Student: Which surface of the target does this minibinder cover?

Tutor: It lies over the N-terminal helix and neighbouring strands of a cytidine deaminase from a Candidatus Saccharibacteria bacterium. The structures and binding effects we discuss all come from computer models, with nothing measured.

Student: Here is the target: MTQDNVFIAPLKKLAKASKAQLGGVACFVLKNGAIISSGLNHNPTGKPMEMLVDGKLVSRPEVVHAEVAAIQAATANGVDLADATLLLTMSPCIKCAQQIVKTDIARVHYLYEWWDKAGLDTLRAANVKVKKVRQEK

And the starting binder: DDDDEEDEEEEAKQRIKNYKTSAKVMRNQYGADDKFVKEYKTLMEAMIELLGSDDEEEKEKLYKRLEKFIERTVDGIIKKHGIKYAN

A model of the two together, with the target as the first chain:
Amino acid sequence: MTQDNVFIAPLKKLAKASKAQLGGVACFVLKNGAIISSGLNHNPTGKPMEMLVDGKLVSRPEVVHAEVAAIQAATANGVDLADATLLLTMSPCIKCAQQIVKTDIARVHYLYEWWDKAGLDTLRAANVKVKKVRQEK
Amino acid sequence: DDDDEEDEEEEAKQRIKNYKTSAKVMRNQYGADDKFVKEYKTLMEAMIELLGSDDEEEKEKLYKRLEKFIERTVDGIIKKHGIKYAN
Repeated sequence: MTQDNVFIAPLKKLAKASKAQLGGVACFVLKNGAIISSGLNHNPTGKPMEMLVDGKLVSRPEVVHAEVAAIQAATANGVDLADATLLLTMSPCIKCAQQIVKTDIARVHYLYEWWDKAGLDTLRAANVKVKKVRQEK
Repeated sequence: DDDDEEDEEEEAKQRIKNYKTSAKVMRNQYGADDKFVKEYKTLMEAMIELLGSDDEEEKEKLYKRLEKFIERTVDGIIKKHGIKYAN
């Protein structure tokens, strides 16, 4: 167990609380080694997270992503995000990356990489440091 | 390499110092009660005592205790997260 790894199992536990059939995503906002905000992908309307389009299960457009939820919660509570680290179960998509770069968040660490690398490329272009976290069994 | 060891030790020391500040944040933002905050303080004090120790087995035990503590924190976050994000 390393110092950085103490958040991995708790983050995965948070992600499992998601009602998303396509996959729960969770976020901790870390500053100075402490959780100062958190987020979980959810539908704020109370409706299901997904709908069927041409027989395929797709996320509903009103679904809030974990990183956006965490940023909104921090902002609503007056939490200073400068030099913070986002720890995510899944690397961000491009839309979420665009929201992250509007903040003073310095780092994004993730457990699993999303197939579309446009989010990570957006973060790198904005000088937000990115890191895939190595996991222990 | 001494530089790597000093950097890791200083980072751990800074992290431990900031856990005290984090206890206030957890109380104010996630509804942590006094018992929860006291347990966090006890864990942080134990981390500080082991700072600079060569006893890697004892450090590993403490990191495991901290991990389990953070998992219990998640139970509180899930409860408050549902209420907060529903607003």

Round one makes I77K and I78A in binder helix 3. What do those isoleucines touch?

Tutor: I78 rests on target L14 and A17, while I77 grazes target L14 and S38. Predicted binding is much weaker, with no reliable pose. Adding charge and removing bulk beside a hydrophobic patch may both hurt.

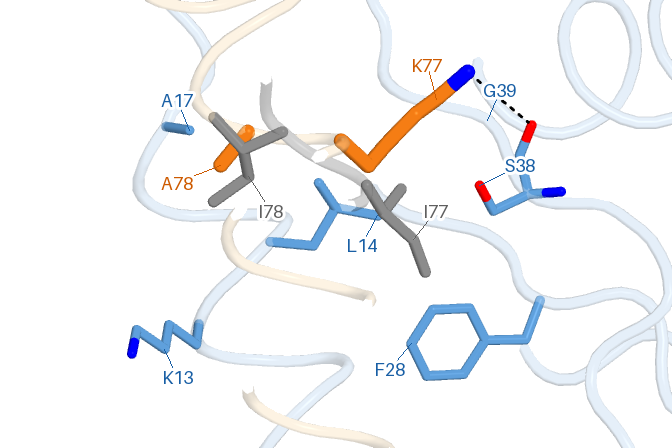
I77K and I78A near target L14, A17 and S38, with old side chains gray, new ones orange and target residues blue. Each close-up shows one of several predicted models, with close polar atoms joined by dashes; a bond that most other predictions lack is treated as absent in the text.

Student: Back on the starting design, what about S22H with E67D?

Tutor: S22, in helix 1, brushes target A34 and I35; E67, in helix 3, lies against target M1, V6 and P10. The pair greatly weakens predicted binding, and no convincing complex forms. Histidine may crowd the strand, or aspartate may lack glutamate's reach.

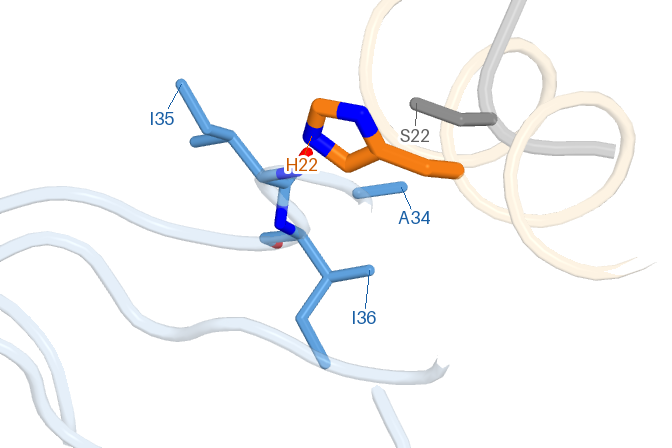
S22H beside target A34, I35 and I36.

Student: And Q29D with I77L?

Tutor: Q29, in helix 1, just reaches the target's N77, and the binder's I77 skims target L14 and S38. Predicted binding is weaker. D29 hydrogen-bonds to target N77 and the leucine stays peripheral, but binder E60 and E67 stop packing on target M1. That distant loss may outweigh the new bond.

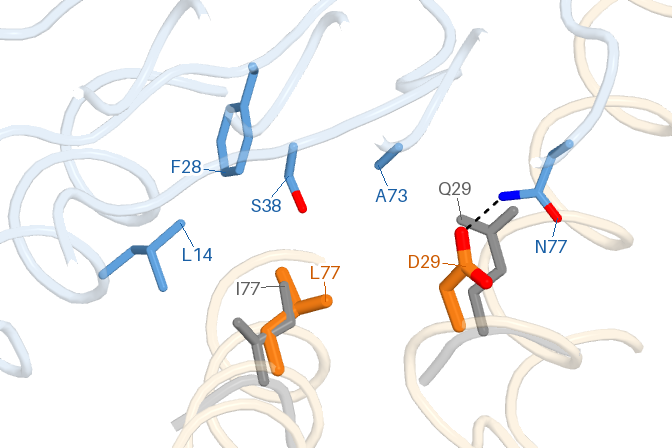
Q29D and I77L with target N77, L14, F28 and S38.

Student: Next come E67N and K84G, both in helix 3.

Tutor: E67 covers target M1, V6 and P10; K84 has no lasting partner. The binder is predicted to bind far more weakly and finds no dependable pose. Shortening position 67 is again a suspect, though glycine could also loosen the helix.

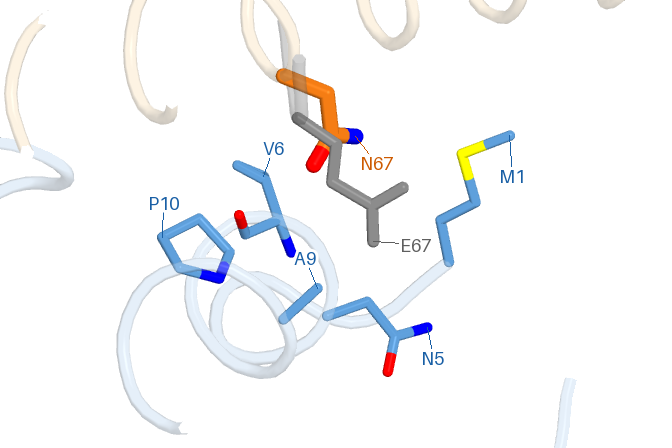
E67N near target M1, V6 and P10.

Student: What do D3E, D4K and E71L do?

Tutor: D3 and D4, at the start of helix 1, make no regular target contact, while E71 in helix 3 sits on target P10. Predicted binding is stronger, so this becomes the running best. E3 and K4 stay uninvolved, but L71 touches target K13 as well as P10. Leucine plausibly suits the proline ring and lysine's hydrocarbon stem, though it is not tested alone.

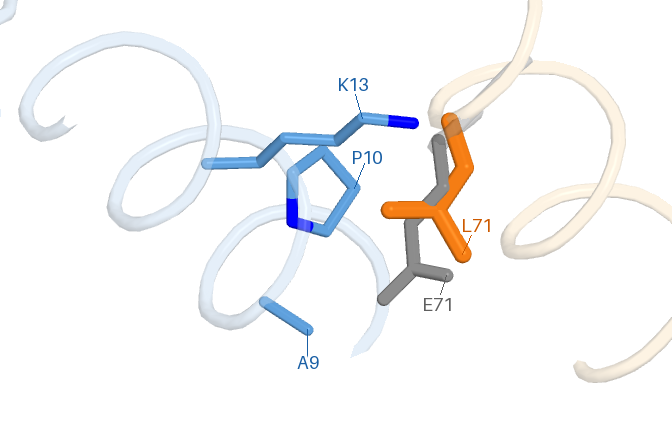
E71L beside target A9, P10 and K13.

Student: Building on that, Y19F and V25A?

Tutor: Both sit in helix 1, Y19 grazing target A34 and V25 grazing target I36 and V79. The result is weaker predicted binding. F19 remains marginal, and A25 settles onto I36 and V79 while binder T21 loses them. The smaller residue may merely trade one contact for another.

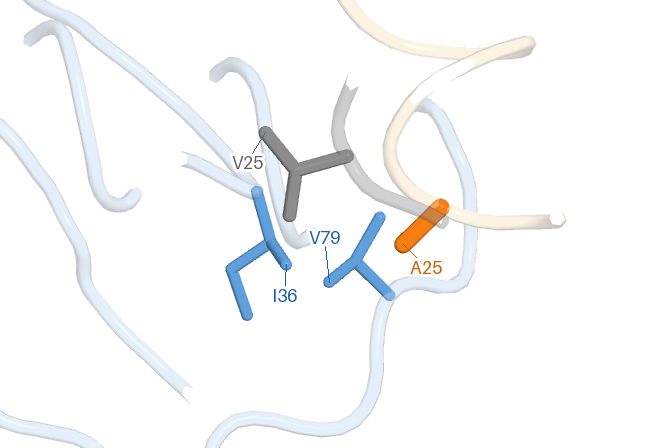
V25A with target I36 and V79.

Student: How about R15I, N18T, I70L and I77L?

Tutor: In helix 1, R15 hydrogen-bonds to the target's N32 backbone and N18 leans on target K31. In helix 3, I70 covers target V6, F7 and P10, and I77 meets target L14. Predicted binding is about unchanged, so the running best stays. I15 and L77 disengage, T18 bonds to target N32, and L70 swaps target V6 for I35. Gains and losses may cancel.

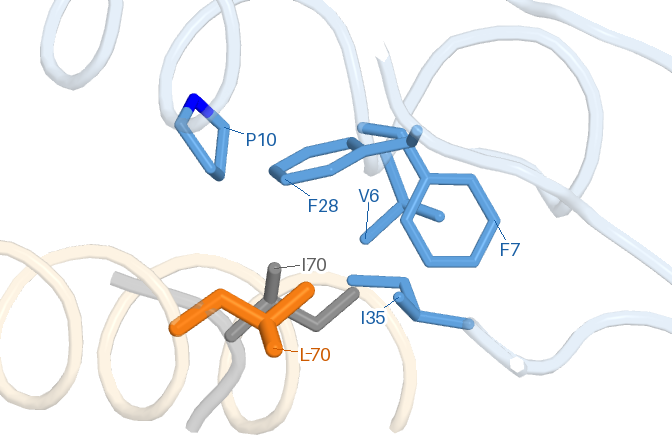
I70L among target V6, F7, P10 and I35.

Student: Then N18A and K24R, in helix 1?

Tutor: N18 lies against target K31, and K24 hydrogen-bonds to the backbone of target N77. Predicted binding becomes much stronger, and both changes carry forward. R24 keeps that bond, while A18 only skims target K31, N32, A34 and I36. Binder Q14 now packs on target N32, and binder L71 gains a backbone bond to target K13. Alanine favors helices and may allow closer seating, but arginine could share the credit.

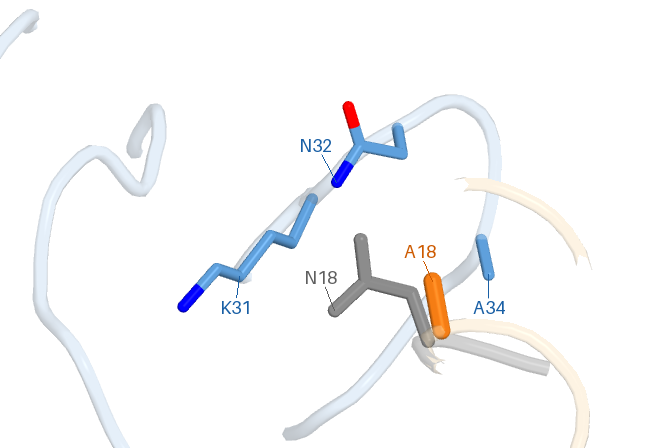
N18A beside target K31, N32 and A34.

Student: What happens with R15I, A18S and R24M?

Tutor: R15 now bonds to target Q3 and rests on N32, A18 skims the target around K31, and R24 holds the target's N77 backbone. Predicted binding hardly moves, and the changes are set aside. Both arginines' bonds go, but S18 bonds to target N32 and the K31 backbone, perhaps compensating.

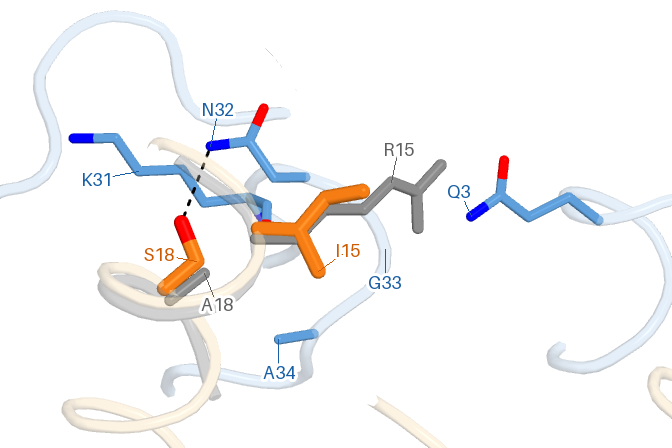
A18S and R15I near target Q3, K31 and N32.

Student: Suppose we take R15K, V25A and I77L.

Tutor: R15 engages target Q3 and N32; V25 lightly touches target I36 and V79, and I77 target L14 and S38. Much weaker binding is predicted. K15 preserves arginine's contacts, A25 packs on I36, and L77 leaves L14. Binder R24 and L71 lose their hydrogen bonds, suggesting altered seating. V25A has now featured in both this setback and an earlier one.

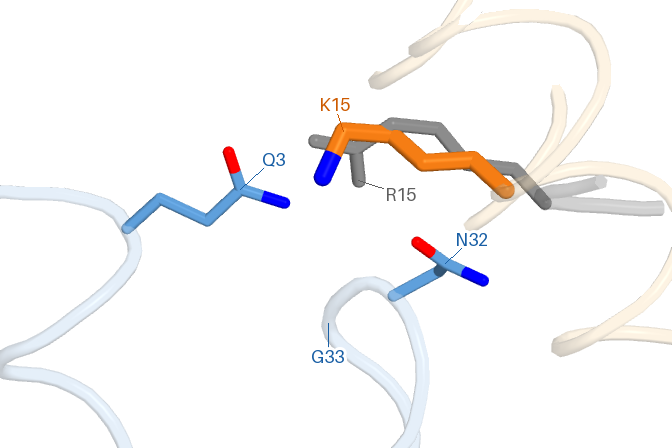
R15K with target Q3, N32 and G33.

Student: And R15P, R24K and M44Q?

Tutor: The arginines bond to target Q3 and the target's N77 backbone; M44, in helix 2, grazes target G33. Here predicted binding is far weaker. K24 retains its bond and Q44 gains one to the G33 backbone, but P15 loses Q3. Proline probably disturbs helix 1, since losing that bond with isoleucine is tolerated.

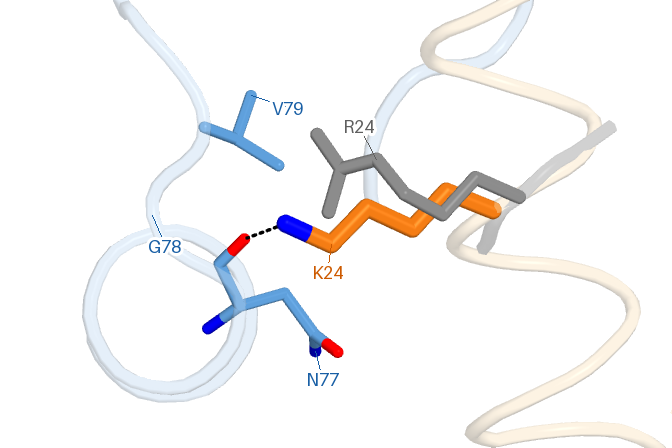
R24K beside target N77, G78 and V79.

Student: Now R15Q, E60M, Y63F and L71P.

Tutor: R15 holds target Q3 and N32. Along helix 3, E60 bonds to the target's M1 backbone, Y63 spans target M1, T2, Q3 and V6, and L71 covers target P10 and K13. Predicted binding turns much weaker. The pose shifts: M60 and F63 lose the target, Q15 keeps only N32, and P71 lands on V6. A proline kink could explain this, as could losing the polar groups facing the target's N-terminus.

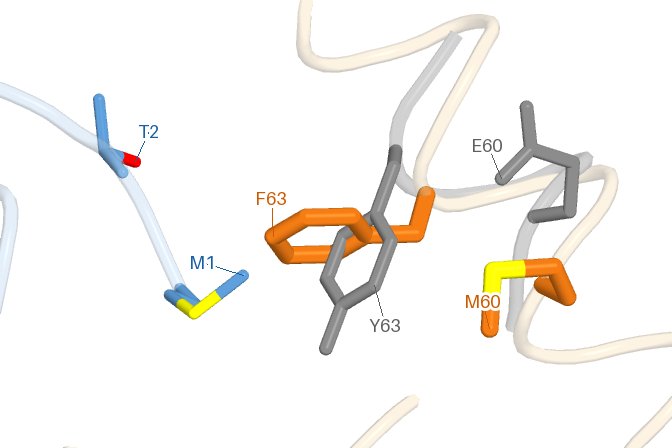
Y63F and E60M with target M1 and T2.

Student: What of D34E and I70N?

Tutor: D34, in helix 2, has no consistent target partner; I70 sits on target V6, F7 and P10. Predicted binding stays about level, leaving the running best in place. E34 remains free, while N70 still packs on F7 and P10 and bonds to the V6 backbone. That bond may pay for putting an amide in a greasy spot.

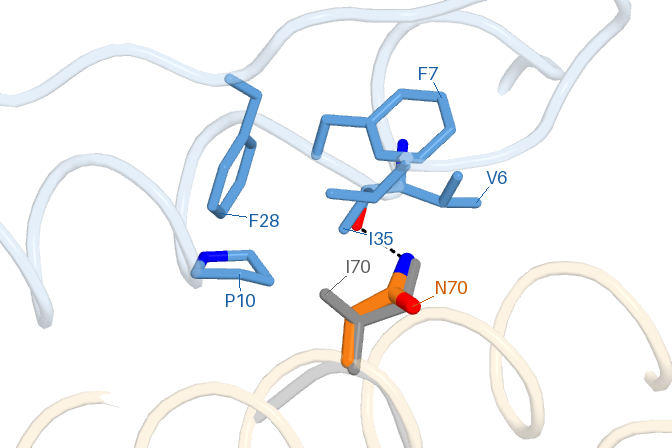
I70N among target V6, F7 and P10.

Student: Next, S22D, N28R, M44T and Y63W?

Tutor: S22 now bonds to the target's I35 backbone. N28 in helix 1 brushes target N77, M44 brushes target G33, and Y63 spans the target's first residues. Together they leave predicted binding far weaker, without a trustworthy pose. Aspartate may fit poorly against the strand, or tryptophan may be too bulky.

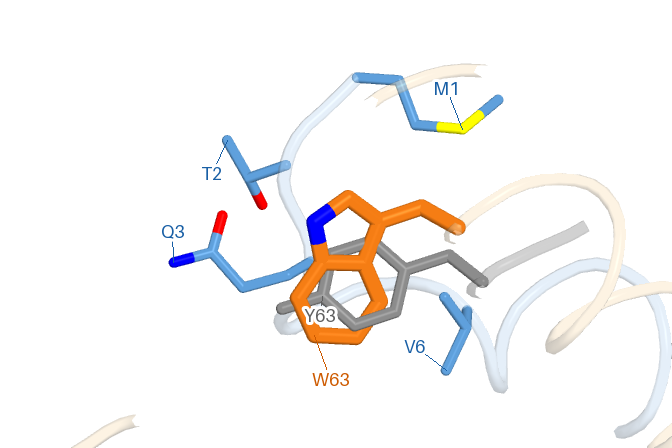
Y63W near target M1, T2, Q3 and V6.

Student: And A18Y, E60V, Y63W and V74Q?

Tutor: A18 skims the target around K31, and E60 and Y63 hold its N-terminus. V74, in helix 3, nestles among target P10, K13, L14 and F28. Again predicted binding is much weaker, and the placement is uncertain. Polar glutamine seems ill suited to that largely hydrophobic site, but any of these changes could contribute.

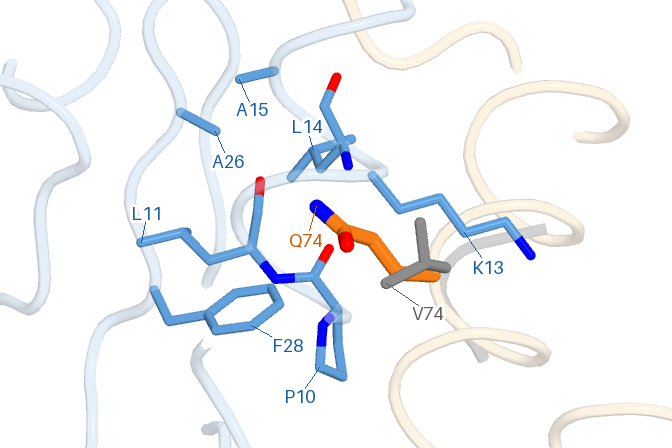
V74Q among target P10, K13, L14 and F28.

Student: How do A18R, Q29H and K64W fare?

Tutor: A18 lightly contacts the target around K31. Q29 bonds to the target's A73 backbone and rests on target N77, while K64 in helix 3 grazes target M1. The models predict far weaker binding and no settled pose. Like tyrosine, arginine may be too large for position 18, though neither is tried alone.

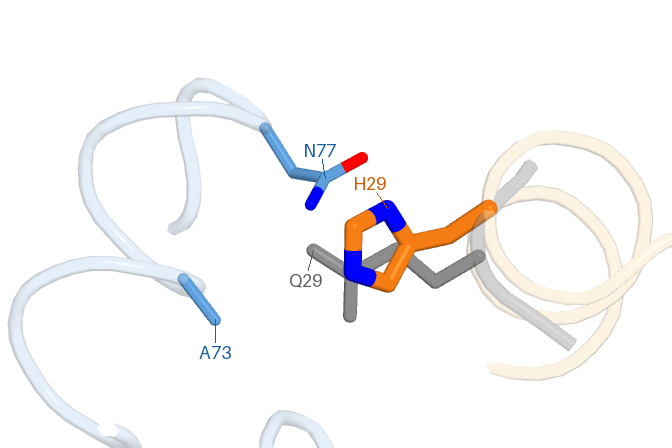
Q29H beside target A73 and N77.

Student: What about Q29N, Y30W, L66M and K68D?

Tutor: Q29 contacts target A73 and N77, and Y30, in the following loop, bonds to target S38. In helix 3, L66 packs on target V6 and K68 has no steady partner. Predicted binding is stronger, and all the changes are kept. N29 bonds to target N77, W30 lies on target I35 and S37, M66 only brushes V6, and D68 stays free. Tryptophan's broad ring covering the strand is a plausible cause, especially as a similar bond from D29 brings no overall gain in round three.

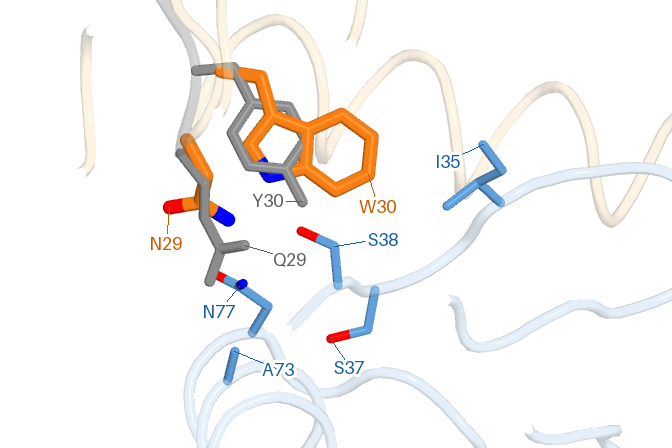
Y30W and Q29N with target I35, S37, S38 and N77.

Student: Which design comes out best overall?

Tutor: That one, with predicted binding much stronger than the start's and a confidently modelled interface. It carries D3E, D4K, N18A, K24R, Q29N, Y30W, L66M, K68D and E71L.

Its sequence is: DDEKEEDEEEEAKQRIKAYKTSARVMRNNWGADDKFVKEYKTLMEAMIELLGSDDEEEKEKLYKRMEDFILRTVDGIIKKHGIKYAN

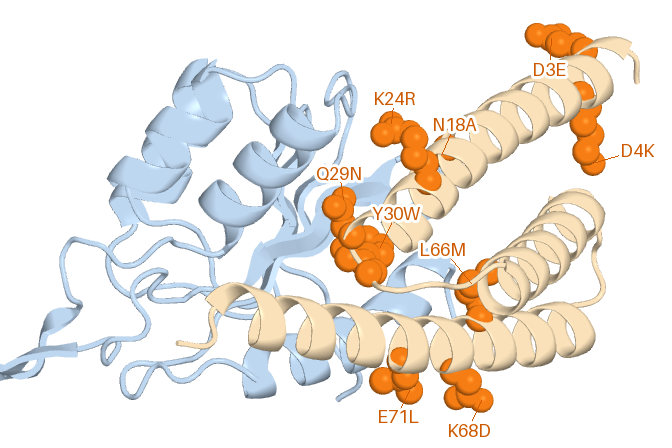
The final complex, with the target pale blue, the binder pale orange and side chains that differ from the start as orange spheres.

Student: So what does this target want from a binder?

Tutor: The predictions favor a mostly hydrophobic face on binder helix 3, with I70, L71, V74, I77 and I78 covering the target helix from V6 to A17. Position 70 also tolerates leucine or asparagine. Binder E60, Y63 and E67 hold the target's N-terminal end, D75 forms a salt bridge with target K13, and H81 and Y85 meet target H42.

Across the strands, they favor small binder residues at 18 and 22, valine at 25 and a broad aromatic at 30, with R24 and N29 hydrogen-bonding to target N77.

They argue against helix prolines, bulk at binder position 18, shortening E67, replacing Y63, and polar residues at 74 or 77. Those changes always come with others, so each warning is an inference.